Engineer: The target is a YlxR domain-containing protein from Mycobacteriales: MAQHEFSAETRECTGQPVRTCVGCRKRALAADLLRVVAREVQPEGWAAVPDPRRRLPGRGAWLHPEPNCLSLAEKRRAFGRALRVSGTLDTAALDREIEQIS

The starting design is an 82-residue minibinder: NEEKTLKELEKDLENNPYINDEEELERIIDMYYFDLEFKYEKYLKSKSARRAMRKAFREMKKLYKKFKKRIKKRKKLKKKQQ

Predicted starting complex, target first:
Amino acid sequence: MAQHEFSAETRECTGQPVRTCVGCRKRALAADLLRVVAREVQPEGWAAVPDPRRRLPGRGAWLHPEPNCLSLAEKRRAFGRALRVSGTLDTAALDREIEQIS
Amino acid sequence: NEEKTLKELEKDLENNPYINDEEELERIIDMYYFDLEFKYEKYLKSKSARRAMRKAFREMKKLYKKFKKRIKKRKKLKKKQQ
């Protein structure tokens, strides 16, 4: 019976990067996670922006693209701390991205 | 308590040989520190809670240095190509 997740040893052999979801805190292949970055917005503040192509500069946070993991991350205020920004953090774009998937 | 969280962090780091860059090591340690800070959030004005958090920070820095050395050593060995 095939496993849904690779073992740590198998992940190392394939060379695929492993990241940790900021919501549920479980490890997964980066390919299975959504990268999230902070972008400064006018006139003041930050937005958490989905980066599905992993092309945006800056510090990233990684998240399962699932409402449950998004909810956990929001409840813990994880994005501001993981992205090292303070003040208002607008998650509307991220909310929309996850909602479209579910 | 902070001792339980530190034991869990060290076990997590020991059991994950695929942590191969300093940025991911830092992210993992930050998550454990943040979880501990969240648990103590309403008690942070207490001197004992602040002391516990300072101790946890010092121990997490020691763990970061320890595993950072291991990451560098593994990268060096891979470059030898034999």

What does the site look like?

Analyst: It is rich in arginine. The target presents R19, R25 and R27 on strands, R59 and R84 on loops and R81 on a helix, along with V18, T20, V22 and W62. The binder meets them mainly with its second helix. All structures and binding outcomes here are computed rather than measured.

Engineer: The binder's loop residue D21 forms a salt bridge with target R19, and M31 in helix 2 rests against target T20, V22 and R25. Would D21N+M31Q bind more weakly than the start, or more strongly?

Analyst: More weakly, most likely. The mutant has no reliably predicted pose. Losing a charge or making a hydrophobic contact polar could each be responsible.

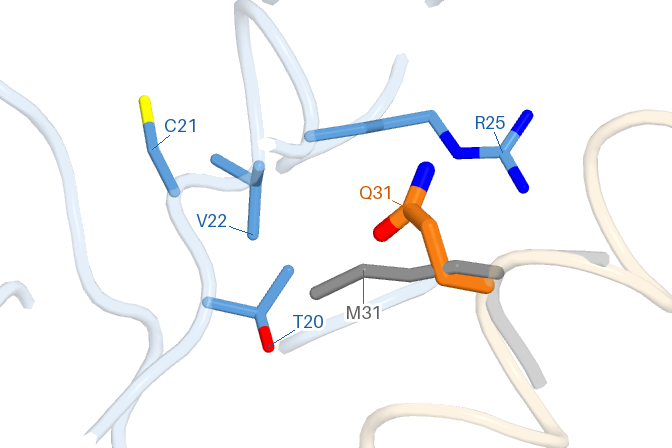
M31Q overlaid on the earlier pose near target T20, V22 and R25, with the old side chain gray, the new one orange and target residues blue. Each close-up shows one of several predicted models, with close polar atoms joined by dashes; the description keeps to bonds found in a majority of the models.

Engineer: D21E+K78M lengthens that same loop acid and replaces a helix 3 lysine that has no steady target contact. Does it leave binding intact?

Analyst: No, it is predicted to impair binding, and its placement is uncertain. The charge at 21 survives, so reach may matter there, though K78M could also contribute.

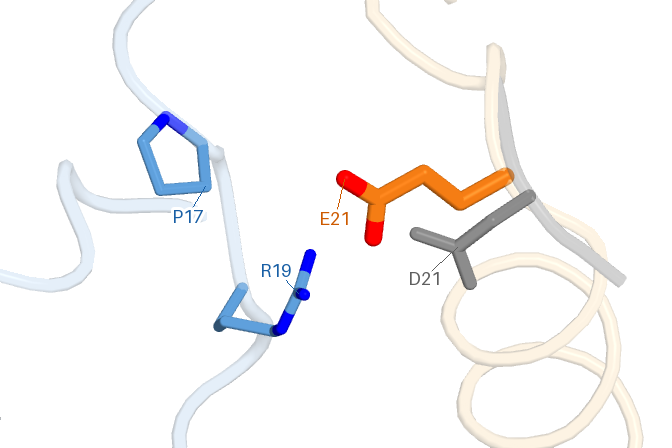
D21E overlaid on the earlier pose beside target P17 and R19.

Engineer: Binder D12 in helix 1 pairs with target R27, and D30 in helix 2 with target R59 and R84. Suppose D12E+D30A were present. Would this be a poorer binder?

Analyst: Yes, a poorer one is expected. No clear pose emerges, but alanine cannot make either salt bridge of D30, which is a plausible cause.

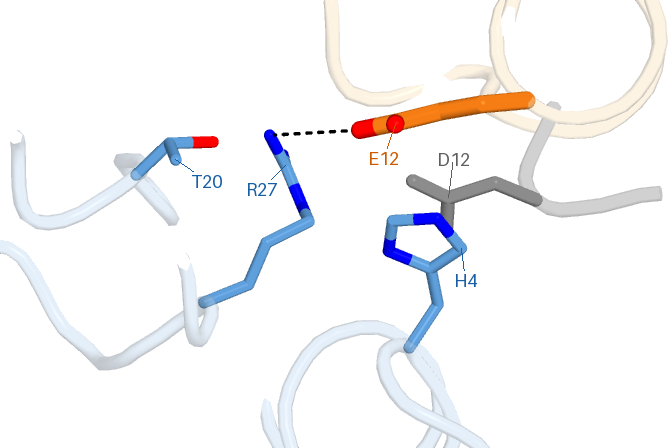
D12E with target H4, T20 and R27.

Engineer: In helix 2, the binder's own R27 lies against target W62 and close to target R19, while binder F38 touches target R77. With R27N+F38D, is binding tightened or loosened?

Analyst: Tightened, by the look of the prediction. Binder N27 hydrogen-bonds to target R59, and D38 forms a salt bridge with target R81. Removing a repelling positive charge and adding an acid both suit this surface, so either may help. This becomes the best design so far.

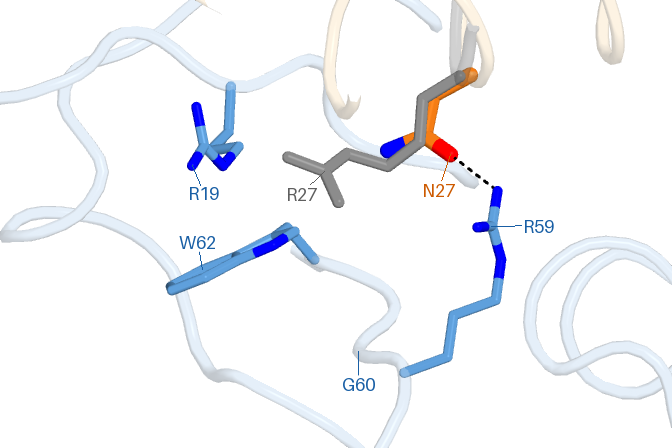
Binder R27N among target R19, R59, G60 and W62.

Engineer: On that background, D12W replaces the acid paired with target R27. Can I order it without worrying about losing binding?

Analyst: No, predicted binding drops. The tryptophan lies against target R27, but that contact apparently does not repay the lost salt bridge.

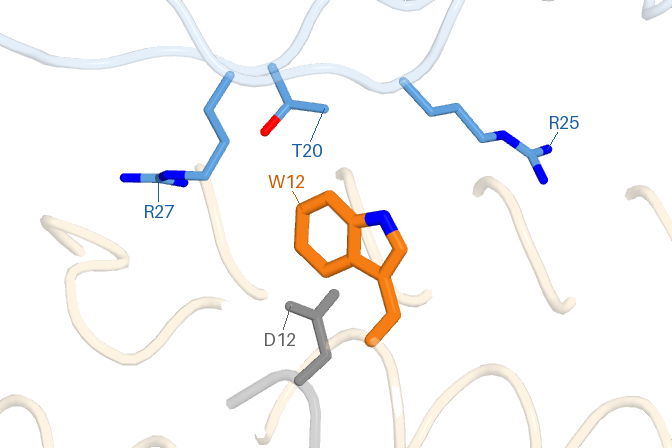
D12W beside target T20, R25 and R27.

Engineer: In helix 2, binder E26 now pairs with target R59 and R84, and F34 leans on target R81. Would E26P+F34V bind more weakly than the best design so far, or more strongly?

Analyst: Much more weakly, according to the prediction, with no dependable pose. Proline removes the charge and may distort the helix, while valine offers less packing surface. Their effects cannot be separated.

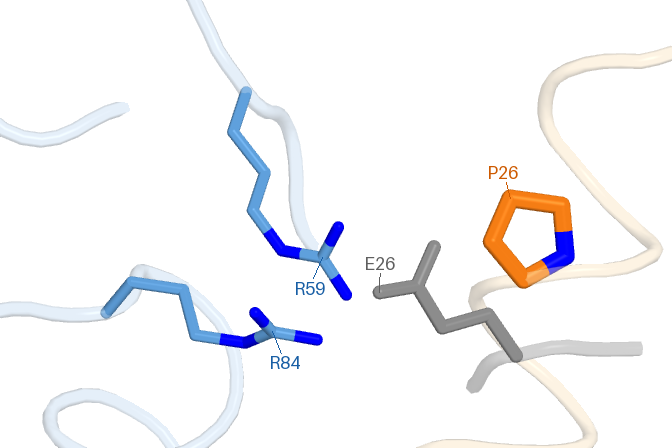
E26P with target R59 and R84.

Engineer: Binder E24 in helix 2 touches target R19 and hydrogen-bonds to the side chain and backbone of target T20. Does D21E+E24Y, which also alters the loop's partner for R19, leave binding intact?

Analyst: No, modelled binding is badly impaired, and the mutant cannot be placed with confidence. D21E has appeared in another weaker mutant, so the tyrosine cannot be singled out.

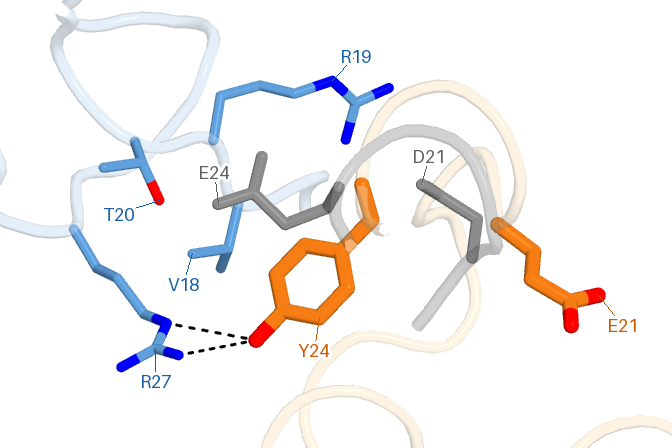
E24Y and D21E near target V18, R19, T20 and R27.

Engineer: Suppose E24F+F57R were present, replacing that same glutamate and a helix 3 phenylalanine with no lasting target contact. Would the binder be poorer?

Analyst: No, it is predicted to be better. Binder F24 settles against target V18 and R27, while R57 sits near the like charge of target R84. The pose shifts: binder E23 gains contact with target R19 and a hydrogen bond to W62, the backbone of binder F34 bonds to target R81, and binder N27 loses its bond to target R59. Hydrophobic packing at 24 may help, but neither replacement is isolated. Both are carried forward.

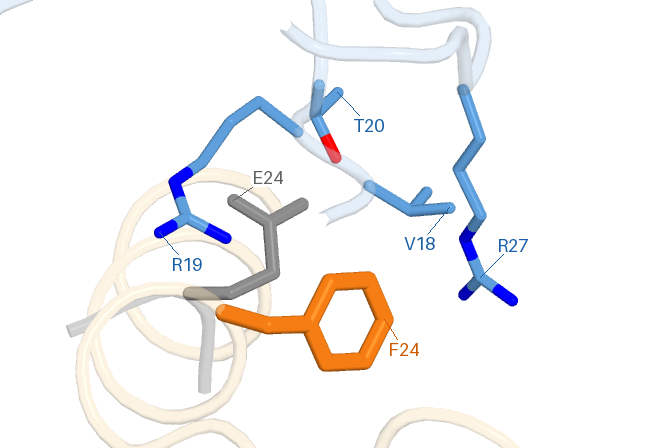
E24F with target V18, R19, T20 and R27.

Engineer: Binder I28 in helix 2 only grazes target R27, and M31 still sits on target T20, V22 and R25. With I28F+M31Y, is binding tightened or loosened?

Analyst: Greatly loosened, as computed, and the pose is unresolved. Two aromatic rings may be too bulky where this helix meets the target's strands.

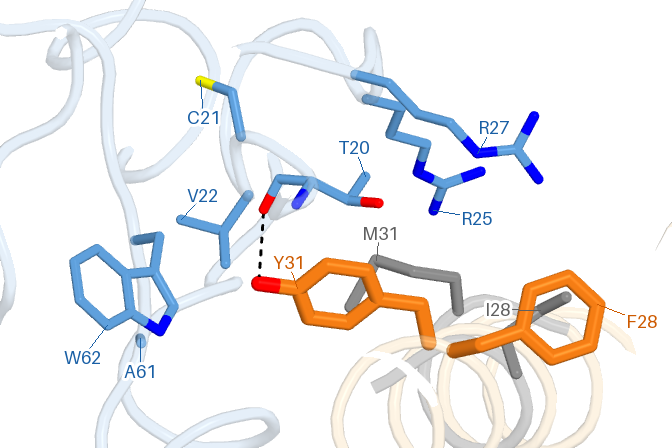
M31Y and I28F near target T20, V22, R25, R27 and W62.

Engineer: Binder N27 now hydrogen-bonds to the backbone of target T20. Can I order N27Y without risking binding?

Analyst: No, binding is expected to drop sharply. The tyrosine touches target R19, A61 and W62 and bonds to the backbones of T20 and W62. But the pose shifts, separating binder Y18 from target V18, and binder D21 and E23 from target R19. The large ring seems to gain its contacts at the expense of its neighbours.

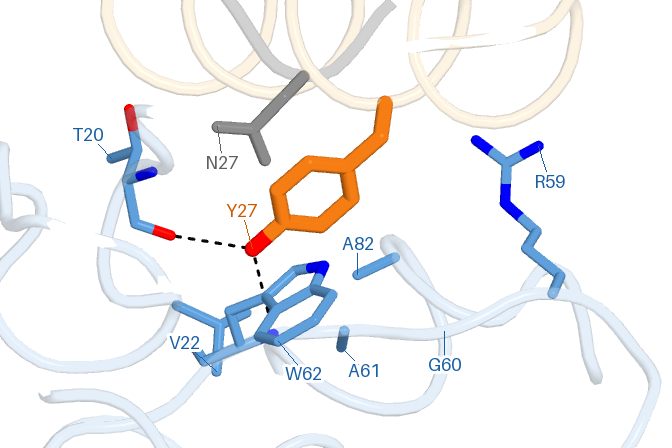
N27Y among target T20, V22, R59, A61 and W62.

Engineer: D30N alters the acid that bridges target R59 and R84. Would that mutant bind more weakly or more strongly?

Analyst: Far more weakly, the prediction says, and it offers no trustworthy pose. Asparagine is nearly the size of aspartate, so this lone replacement points to the negative charge as what matters.

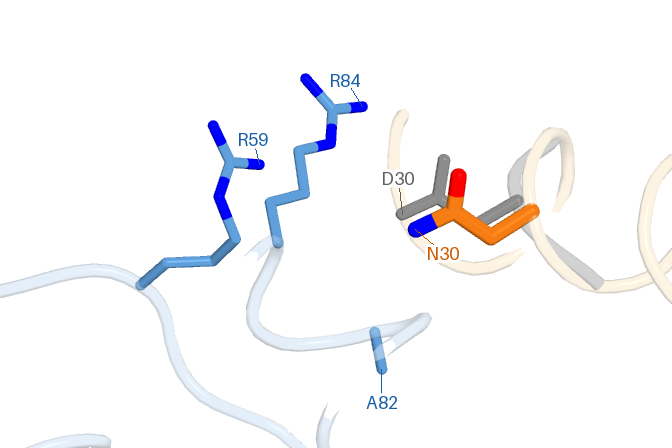
D30N with target R59, A82 and R84.

Engineer: D21G removes the loop side chain that pairs with target R19. Does it leave binding intact?

Analyst: No, predicted binding suffers severely, with no settled arrangement on the target. The missing salt bridge is a likely cause, and glycine may also make the loop too flexible.

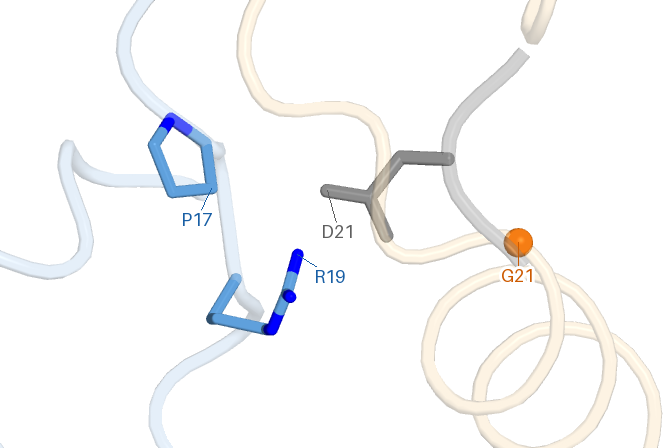
D21G overlaid on the earlier pose beside target P17 and R19.

Engineer: Binder F24 rests on target V18 and R27. Suppose F24L were present. Would this become a poorer binder?

Analyst: No, a better one is predicted. Leucine keeps the contact with target V18 and touches R19, while binder I28 now lies properly against target R27. A smaller hydrophobic side chain may let the helix sit more snugly. This is now the best design so far.

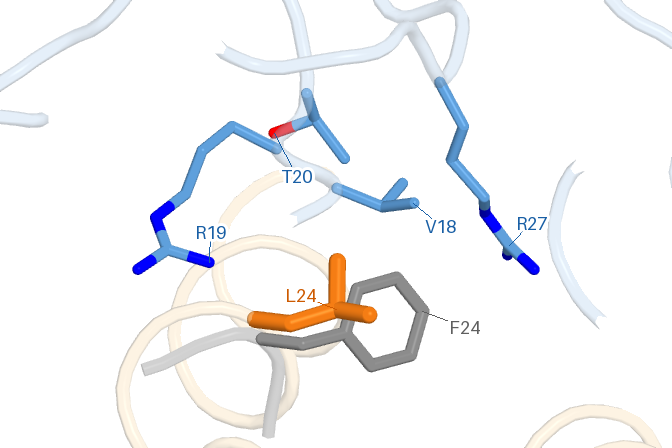
F24L with target V18, R19, T20 and R27.

Engineer: Binder D12 pairs with target R27, while F34 contacts target R81 and A82 and bonds to R81 through its own backbone. With D12E+F34Y, is binding tightened or loosened?

Analyst: Loosened a great deal, going by the model. Binder E12 keeps the salt bridge. Y34 keeps its hold on target R81 and adds a bond to that residue's backbone, but leaves A82. Binder Y18 gains contact with target A8, and N27 loses its bond to target T20. These modest changes do not explain so large a drop.

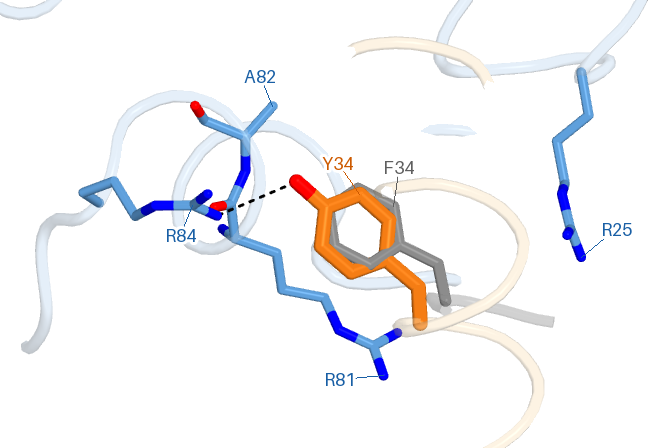
F34Y near target R25, R81, A82 and R84.

Engineer: In helix 2, binder I28 lies against target R27, and D35 pairs with target R25. Can I order I28W+D35L and expect binding to hold?

Analyst: No, computed binding falls steeply, and no convincing pose is found. Tryptophan may crowd the interface, and leucine gives up a salt bridge. Either could be the cause.

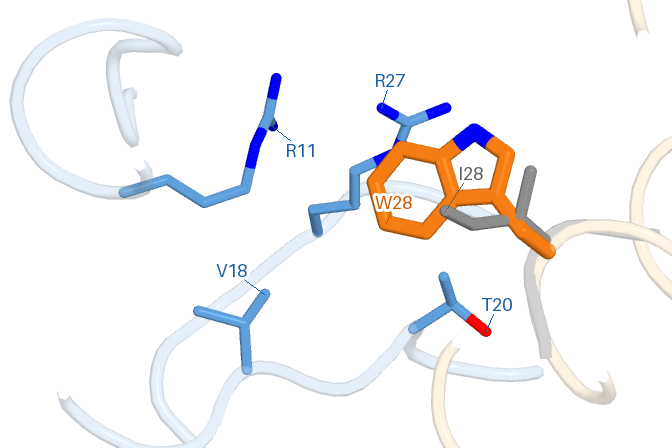
I28W overlaid on the earlier pose near target R11, V18, T20 and R27.

Engineer: In the binder's loop, N16 just brushes target R27, and D21 holds target R19. Would N16Q+D21Q bind more weakly or more strongly?

Analyst: Much more weakly, by prediction, with its position left uncertain. Losing the aspartate would fit the other results at 21, although N16Q may share the blame.

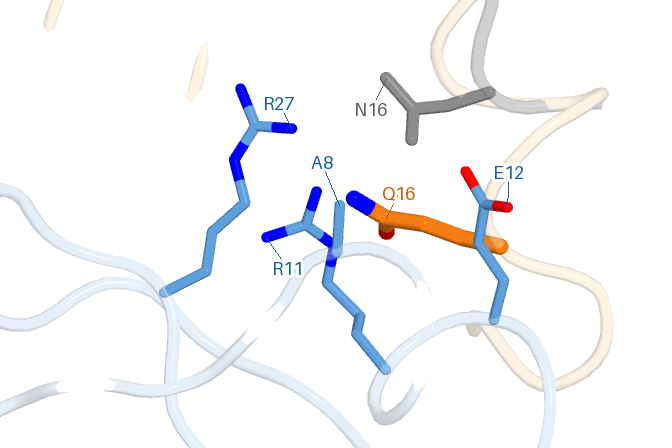
N16Q overlaid on the earlier pose near target A8, R11, E12 and R27.

Engineer: N16H+E26W changes that lightly touching asparagine and the glutamate paired with target R59 and R84. Does it leave binding intact?

Analyst: No, it is predicted to impair binding heavily. Binder H16 still only skims target R27. W26 rests on target R59 with neither salt bridge, and binder N27 loses its hydrogen bond and packing with target T20. The lost acid seems the likelier cause, though it is not isolated.

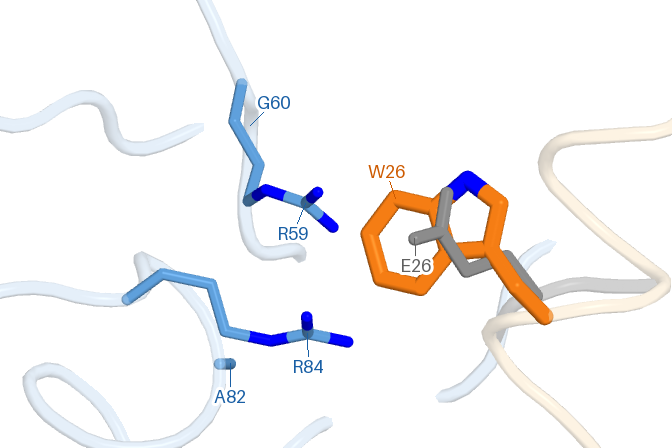
E26W with target R59, G60, A82 and R84.

Engineer: Which design ranks best overall?

Analyst: The one carrying E24L+R27N+F38D+F57R relative to the start. It is predicted to bind far better, with a confidently modelled interface: NEEKTLKELEKDLENNPYINDEELLENIIDMYYFDLEDKYEKYLKSKSARRAMRKARREMKKLYKKFKKRIKKRKKLKKKQQ

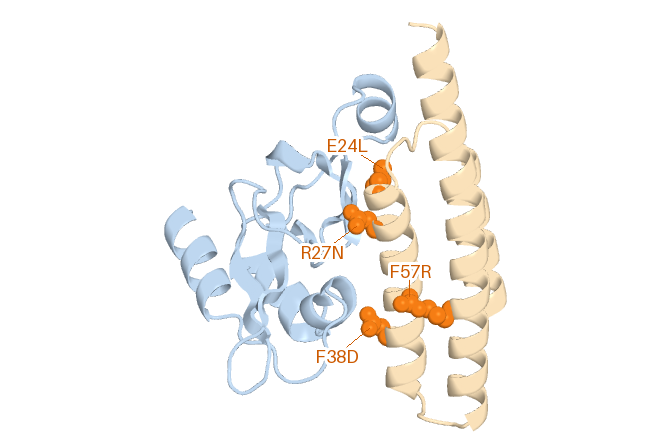
The whole final complex, with the target pale blue, the binder pale orange and side chains that differ from the start as orange spheres.

Engineer: What does this target want from a binder?

Analyst: The predictions favor acids facing its arginines. Binder D12 meets target R27, D21 and E23 meet target R19, E26 meets target R59 and R84, and D30 meets target R84. Further along, binder D35, E37 and D38 cover target R25 and R81 between them. Single replacements give the clearest support for D12, D21 and D30.

Among those acids, the predictions favor uncharged side chains of moderate size: leucine at 24 against target V18 and R19, and asparagine at 27 bonding to the backbone of target T20. Binder I28, M31 and F34 supply further packing, though they are only ever changed alongside other positions. Binder R57 has no demonstrated benefit of its own.

They argue against neutralizing the interface acids or placing tyrosine at 27. With less certainty, they also disfavor lengthening D12 or D21, aromatic rings at 28 and 31, and proline in helix 2. Extra contacts at one position can be a poor trade if they pull other residues off the target.